Side-chain swaps in a minibinder against a Paracoccus DUF5329 protein

The most distinctive residue at this site is a tyrosine on one of the target's helices, with a lysine and an arginine on neighboring turns and a serine-rich loop nearby. The target is a DUF5329 domain-containing protein from Paracoccus, and the design is a helical minibinder of 69 residues. Every structure and every change in binding here is computed, not measured.

Target sequence: MSAMKPAALALLVALAHPAQAEAPPPVVAQEIEALLDSIESSGCRFNRNGTWYAAEKVRPHLQTKLDYIAKRGKLTSTEQFIDLAASKSSVSGKPYLIQCGSDPEQASRAWLLQKLKALRS

Starting binder: PSPAEMRALEAELAQLQREYAALAAKKAETQDRLARGLGSPAELREEISELERKMMEKMYKIFIVRSEM

Computed backbone of the complex, before any changes:
């Protein structure tokens, strides 16, 4: 009576994954999250295509864009994210604007770059 | 990008543009049905709004693909 050993043949299926998109560098991911936090907590309002939105409405919109850009594996800097997601309308080409308290409105790009500089200091 | 990557981006762009055109065509058909009183106006307006949202998403994706070319 031959005892059959159950050799668990661990079939190493080398799953031929399509080339996985590269995640952003950890420092870039951290800076982007800090910028999104800064937007959400800013108390400012944001203009997109002529309409003003409260900051808390803007955060999820930018998150959707971040998720799409990041999964493509081409996001290598925080400035690139600002330019691709938060600087101008892809439909109208008009710049996004921010207005805080009694300050003059300014380009959202400029405001975000100032916050990024502060994060890196 | 490499020549192979450029060809893939061009194919992706073409597919996104076809999808946008299909959404635009469906929107035009739905707008015609609304104007002709065919069906529920509330449902047709909701469909138009959803098609417009999808079209905006396609425009953003087209912008991103172009930025990689």

At the start, the binder's second helix lays Tyr60, Lys61 and Ile64 against that tyrosine, Tyr68, while its Met56, Met59 and Phe63 meet the target's Ser90–Val91 loop. Binder Glu12 and Glu68 form salt bridges with target Arg72. All swaps are in the binder, and each variant is built on and compared with the baseline, the best design so far.

1. First comes Phe63Tyr, and the predicted verdict is a badly impaired binder. Phe63 rests against target Leu84 and Ser90, whereas the tyrosine version cannot be placed reliably on the target. The only addition is a hydroxyl, so the ring's tip probably lacks either room or a suitable hydrogen-bond partner.

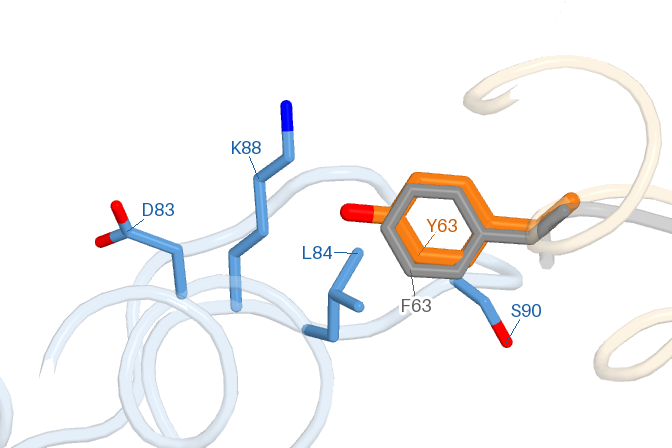
Phe63Tyr laid onto the baseline pose near target Leu84 and Ser90, with the old side chain gray, the new one orange and target residues blue. Throughout, dashed lines are the polar contacts of just the one model drawn; the text counts only contacts that most of the models share.

2. With Ile64Ala in place, the target is predicted to be engaged far worse than by the baseline. Ile64 sits among the target's Tyr68, Ile69 and Leu84, and with alanine no dependable binding mode emerges. A lone methyl group is likely too small to cover this hydrophobic patch.

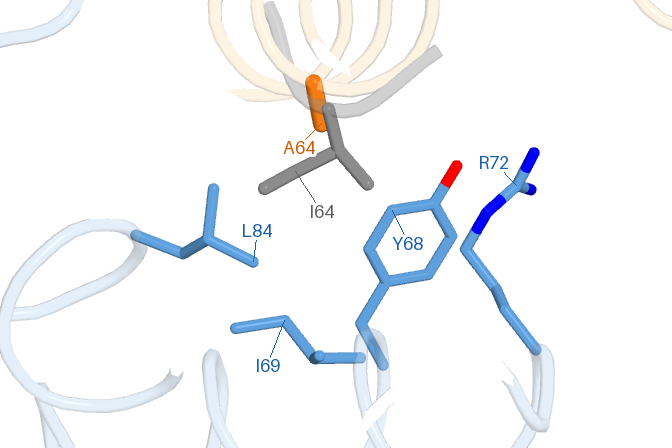
Ile64Ala overlaid on the baseline pose, with target Tyr68, Ile69 and Leu84.

3. Glu5Asp + Phe63Leu gives a looser predicted binder than the baseline. Position 5 has no lasting contact either way. Leu63 keeps the contact with target Ser90 but loses Leu84, as does the binder's Ile64, and a new hydrogen bond from binder Glu12 to target Tyr68 does not compensate. Poorer coverage of Leu84 is a plausible cause, though the swaps are not separated.

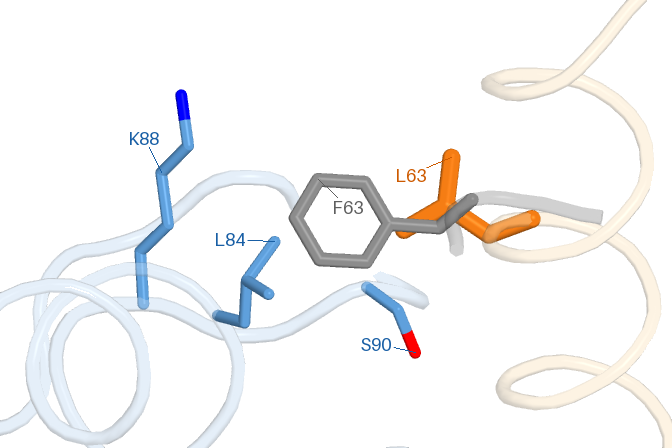
Phe63Leu with target Leu84, Lys88 and Ser90.

4. For Val65Ile, the computed verdict is a much poorer binder. Val65 only grazes target Tyr68 and Arg72, but the pose shifts and Ile65 ends up against target Val91. The extra carbon may disturb how the helix seats, although the old contacts hardly explain so large an effect.

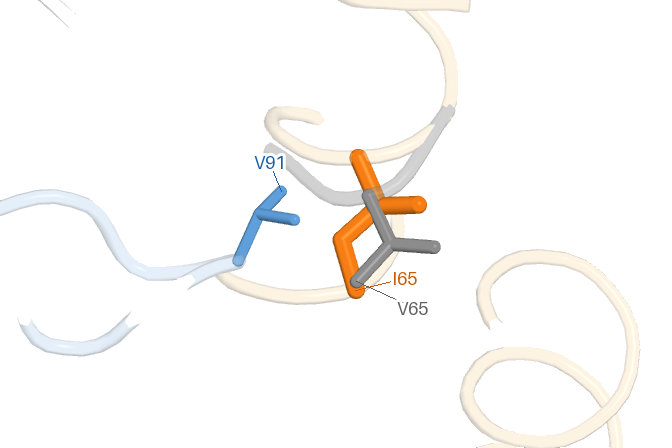
Val65Ile near target Val91, with the old binder laid onto the new pose.

5. Carrying Phe63Trp + Glu68Ala, the binder is expected to engage the target far less well. Its position becomes uncertain. Tryptophan may be too bulky for Phe63's spot by target Leu84 and Ser90, while alanine cannot reproduce Glu68's salt bridge to target Arg72 or its contact with Lys74. Either swap could be responsible.

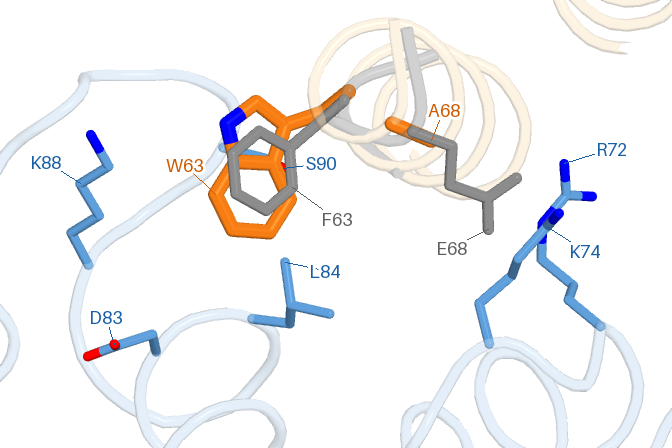
Phe63Trp + Glu68Ala overlaid on the baseline pose, with target Arg72, Lys74, Leu84 and Ser90.

6. Next is Ala35Arg + Tyr60His, predicted to bind much more loosely than the baseline. No trustworthy complex is found. Ala35 has no regular contact, whereas Tyr60 lies against target Lys65 and Tyr68 and hydrogen-bonds to the Leu84 backbone. A smaller, more polar ring may fill that space badly, but the arginine could also contribute.

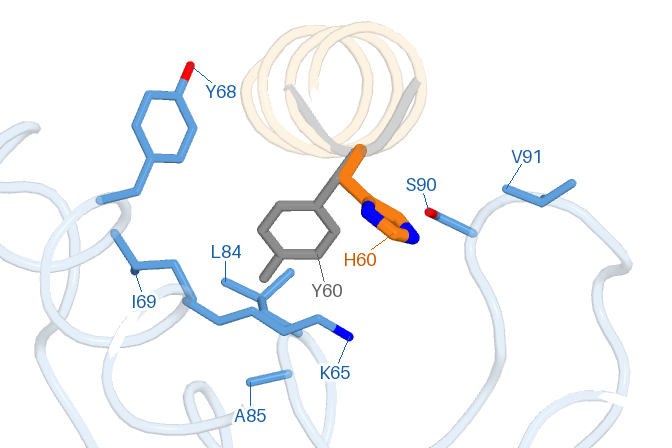
Tyr60His overlaid on the baseline pose, with target Lys65, Tyr68 and Leu84.

7. Glu68Tyr comes out as a severely impaired binder in the prediction. The glutamate's contacts with target Arg72 and Lys74 give way to a complex with no well-defined arrangement. Putting a large neutral ring in place of an acid probably sacrifices the charge match at this basic edge.

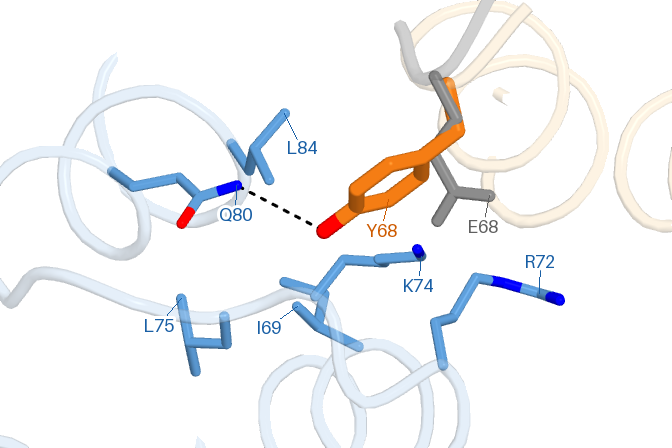
Glu68Tyr with target Arg72, Lys74 and Gln80.

8. With Glu12Ala, modelled engagement of the target falls far below the baseline. Alanine removes the first helix's salt bridge to target Arg72, and the binder no longer docks convincingly. That ion pair seems to help fix its orientation.

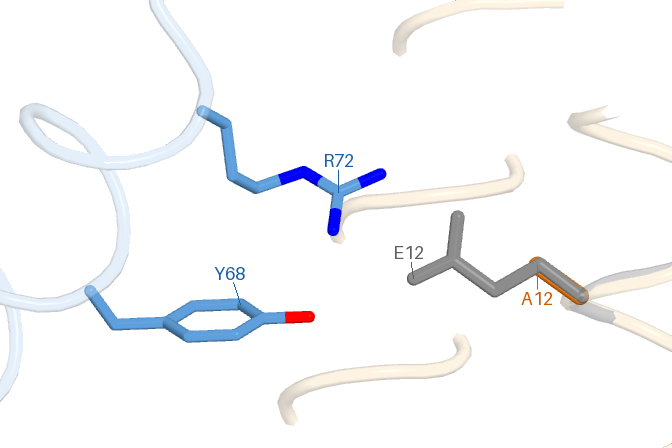
Glu12Ala overlaid on the baseline pose, with target Tyr68 and Arg72.

9. Ser49Asp + Met56Glu yields a tighter predicted binder than the baseline. Position 49 goes from no steady contact to brushing target Thr51 and Tyr53. Met56 leans only on target Val91, but Glu56 also reaches Arg48, His61, Ser89 and Ser90. It forms a salt bridge with Lys65 and hydrogen-bonds to Ser89, Tyr96 and the Ser90 backbone.

   Binder Glu57 and Glu12 gain hydrogen bonds to target His61 and Tyr68 respectively, while some contacts with Leu84 are lost. A carboxylate appears well suited to this pocket of hydrogen-bond donors, though the gain belongs to the pair. Both swaps enter the baseline.

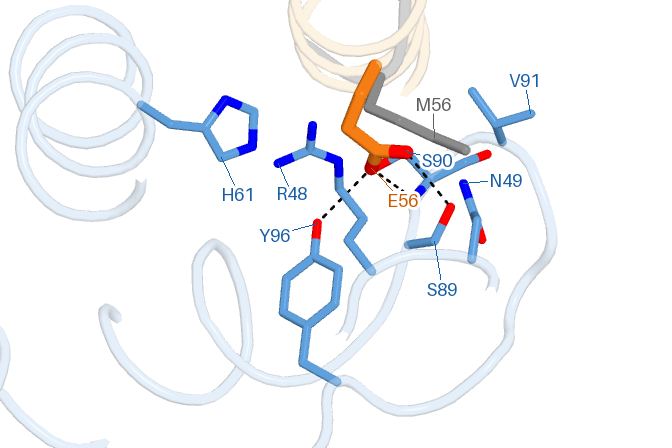
Met56Glu with target Arg48, His61, Ser89, Ser90 and Tyr96, the old binder laid onto the new pose.

10. The predicted verdict on Glu56Asp is a weaker binder. Asp56 forms a salt bridge with target Arg48 and a hydrogen bond with His61, but loses the bonds to Ser89, Ser90, Tyr96 and Lys65. The charge is unchanged, so the shorter side chain apparently lacks the reach.

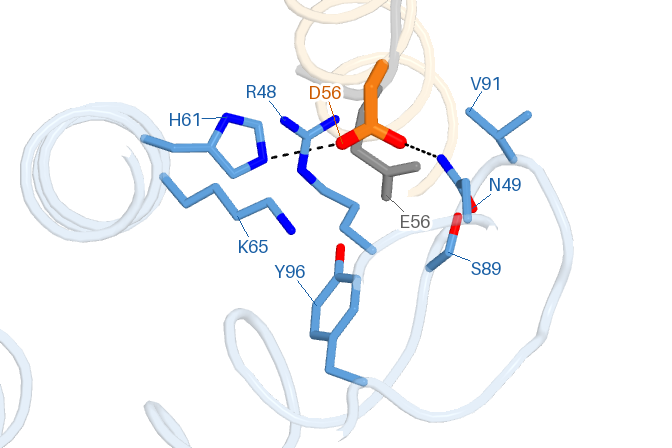
Glu56Asp with target Arg48, His61, Ser89 and Tyr96.

11. With Glu12Trp in place, the target is predicted to be held far less well. Glu12's hydrogen bond to target Tyr68 and salt bridge to Arg72 disappear, and tryptophan finds no consistent partner. Since a small and a large neutral residue both fare badly here, the carboxylate is probably what counts.

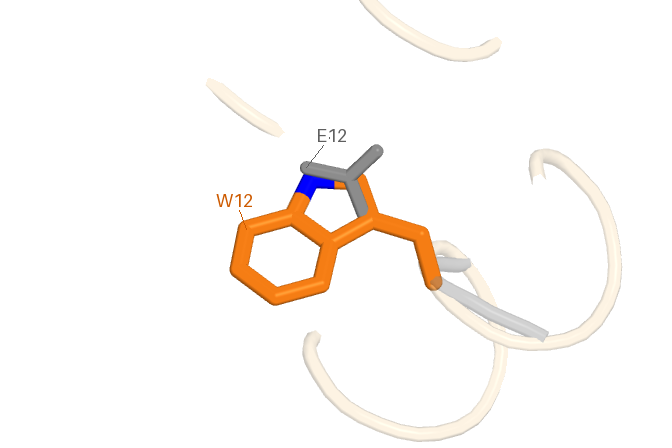
Glu12Trp with the old binder laid onto the new pose and no target residue near enough to draw.

12. Glu57Asp is computed to bind about as tightly as the baseline. Glu57 hydrogen-bonds to target His61 and touches Thr64, and Asp57 does neither. Those contacts may be dispensable, or offset by others, such as a new salt bridge from binder Glu56 to target Arg48. The baseline keeps Glu57.

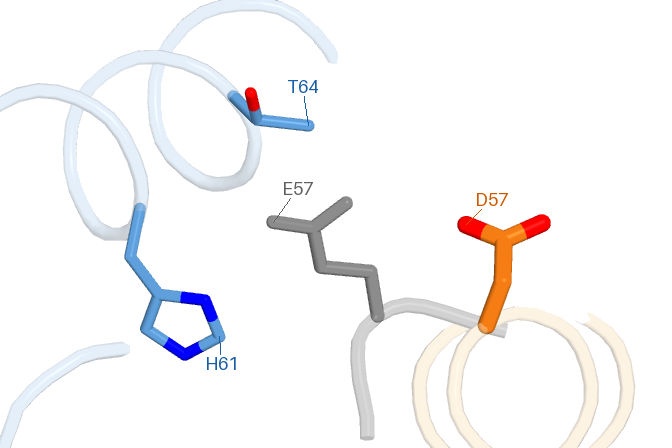
Glu57Asp with target His61 and Thr64.

13. For Glu46Asp, the prediction is an impaired binder. Glu46 forms a salt bridge with target Lys57, which the shorter aspartate seems unable to reach. The bridge between binder Glu56 and target Lys65 also goes, so the cost may not be purely local.

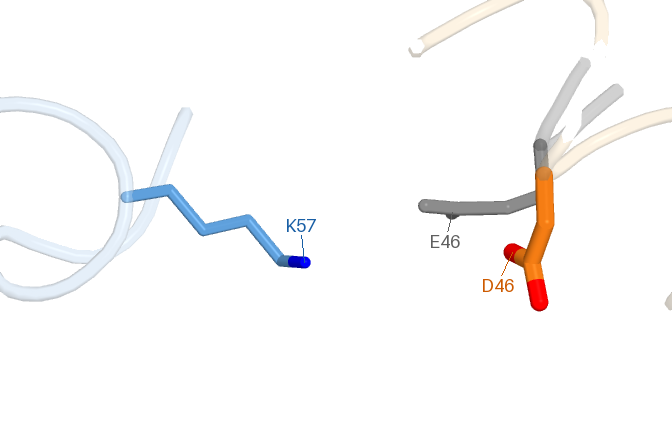
Glu46Asp with target Lys57.

14. With Ile64Val, the target is predicted to be engaged better than by the baseline. Valine keeps the contact with target Tyr68 and gives up Ile69. Binder Tyr60 trades target Ile69 for Tyr68, and binder Glu68 settles against target Lys74. A slight trim may let the neighbors seat better while keeping the branched hydrophobic bulk that alanine lacks. Val64 is carried forward.

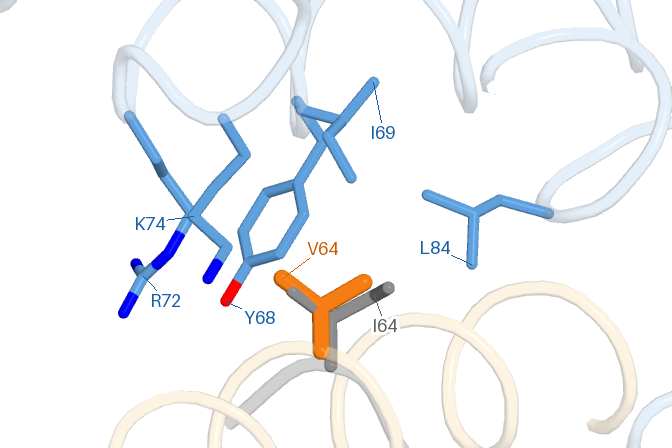
Ile64Val with target Tyr68, Ile69 and Leu84.

15. Glu56Ile makes a far looser predicted binder than the baseline. The glutamate's bonds to target Lys65, Ser89, Ser90 and Tyr96 vanish, Ile56 merely skims Val91, and the pose shifts. Binder Arg53 and Glu57 also lose interactions with target His61. Isoleucine cannot accept hydrogen bonds, and it presumably lacks the flexibility that lets methionine sit here.

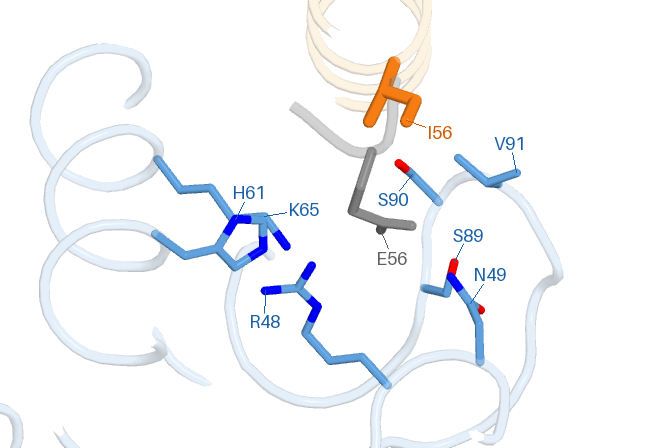
Glu56Ile with target His61, Lys65, Ser89, Ser90 and Val91.

16. Glu56Arg + Phe63Leu is modelled as a greatly impaired binder. It adopts a different pose, with Arg56 making no stable contact and position 63 moving from target Ser90 to Arg72. A positive charge is probably unwelcome beside target Arg48 and Lys65. However, Phe63Leu also appears in an earlier weakened variant, so arginine cannot take all the blame.

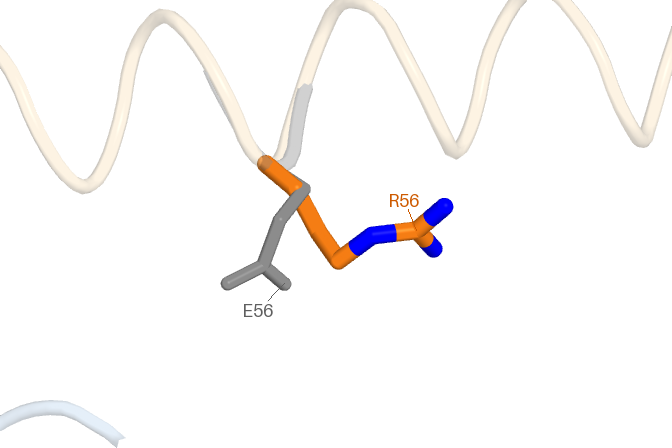
Glu56Arg with the old binder laid onto the new pose and no target residue within drawing range.

17. With Leu9Glu in place, predicted engagement is worse than the baseline's. Leu9 scarcely meets target Arg72, while Glu9 forms salt bridges with both Arg72 and Lys74. Yet binder Glu12 loses its hydrogen bond to target Tyr68, and binder Arg53 and Glu56 lose contact with target His61 and Arg48 respectively. The new ion pairs may pull the binder out of a better fit.

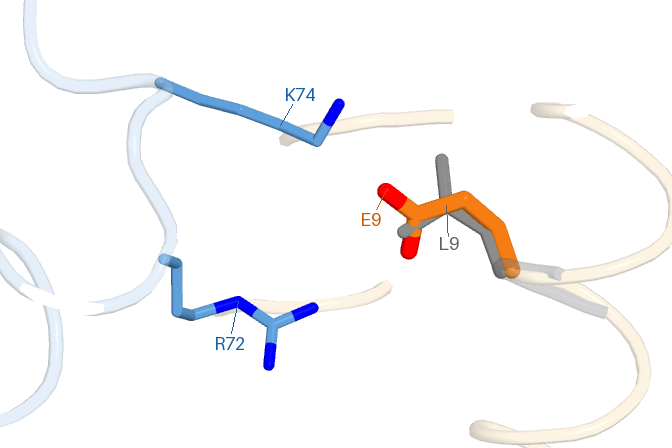
Leu9Glu with target Arg72 and Lys74, the old binder laid onto the new pose.

18. Lys61Tyr + Glu68Tyr is expected to bind much more loosely than the baseline. Position 61 touches target Tyr68 both before and after. The new tyrosine at binder position 68 stays against target Lys74 and hydrogen-bonds to Gln80, but the Arg72 salt bridge is gone, and binder Glu56 loses contact with target Arg48 and His61. Glu68Tyr alone is damaging on the starting design, so this says little about Lys61Tyr.

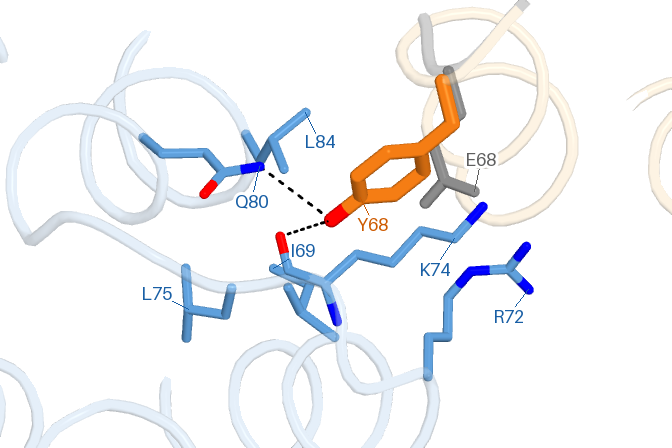
Glu68Tyr with target Arg72, Lys74 and Gln80, the old binder laid onto the new pose.

19. For Tyr60Phe, the predicted verdict is an improved binder. In the baseline, Tyr60 hydrogen-bonds to the backbone of target Lys65 and touches Lys65, Tyr68 and Ala85. Phe60 keeps Lys65 and Ala85 but exchanges the hydrogen bond and Tyr68 for Ile69 and Leu84. This hydrophobic recess seems to prefer a nonpolar ring, which also fits the histidine result. The gain comes despite binder Glu56 losing its salt bridge to target Lys65, and Phe60 is kept.

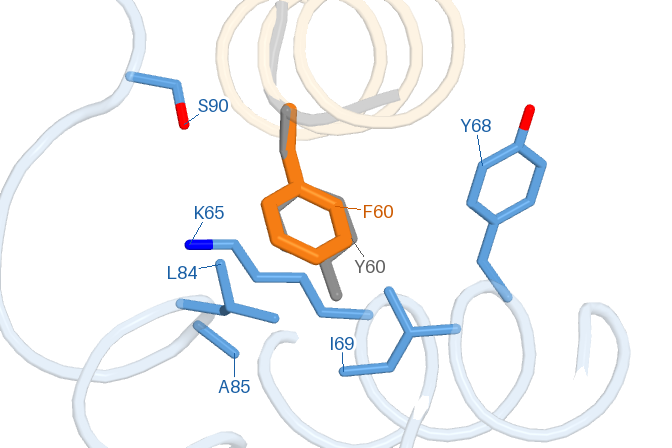
Tyr60Phe with target Lys65, Ile69, Leu84 and Ala85.

The best design overall carries Ser49Asp + Met56Glu + Tyr60Phe + Ile64Val. It is predicted to bind far better than the starting design, and its interface is modelled with confidence.

Final binder: PSPAEMRALEAELAQLQREYAALAAKKAETQDRLARGLGSPAELREEIDELERKMEEKMFKIFVVRSEM

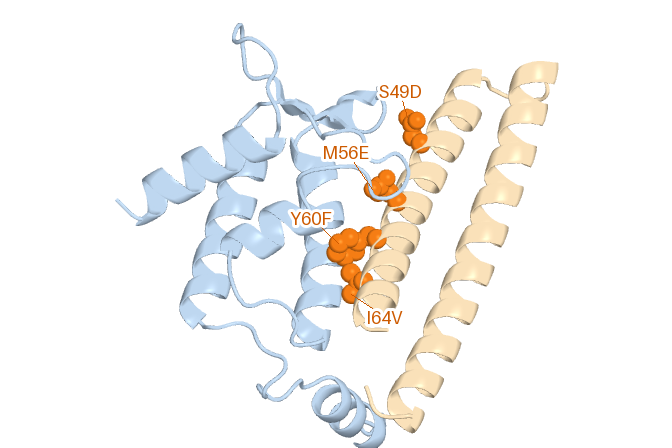
The final complex, with the target pale blue, the binder pale orange and the side chains that differ from the start as orange spheres.

So what does this target want? At the center, the predictions favor closely fitted nonpolar side chains: binder Phe60 against target Ile69, Leu84 and Ala85, Val64 against Tyr68 and Ile69, and Phe63 by Ser90. Binder Met59 and Lys61 flank these, touching target Val91 and Tyr68 respectively, though neither is tested alone.

Around that center, the predictions favor glutamates at particular positions. Binder Glu56 reaches target Ser89, Ser90 and Tyr96, binder Glu12 and Glu68 pair with target Arg72, and binder Glu46 pairs with target Lys57. Length appears to matter at 46 and 56, while 57 tolerates aspartate.

The changes to avoid, by the same predictions, are a hydroxyl on the ring at binder position 63, shrinking 64 to alanine, enlarging Val65, putting isoleucine at 56, and removing the acid at 12 or 68. Extra salt bridges are not automatically useful either: Glu9 adds them, yet the predicted binding gets worse.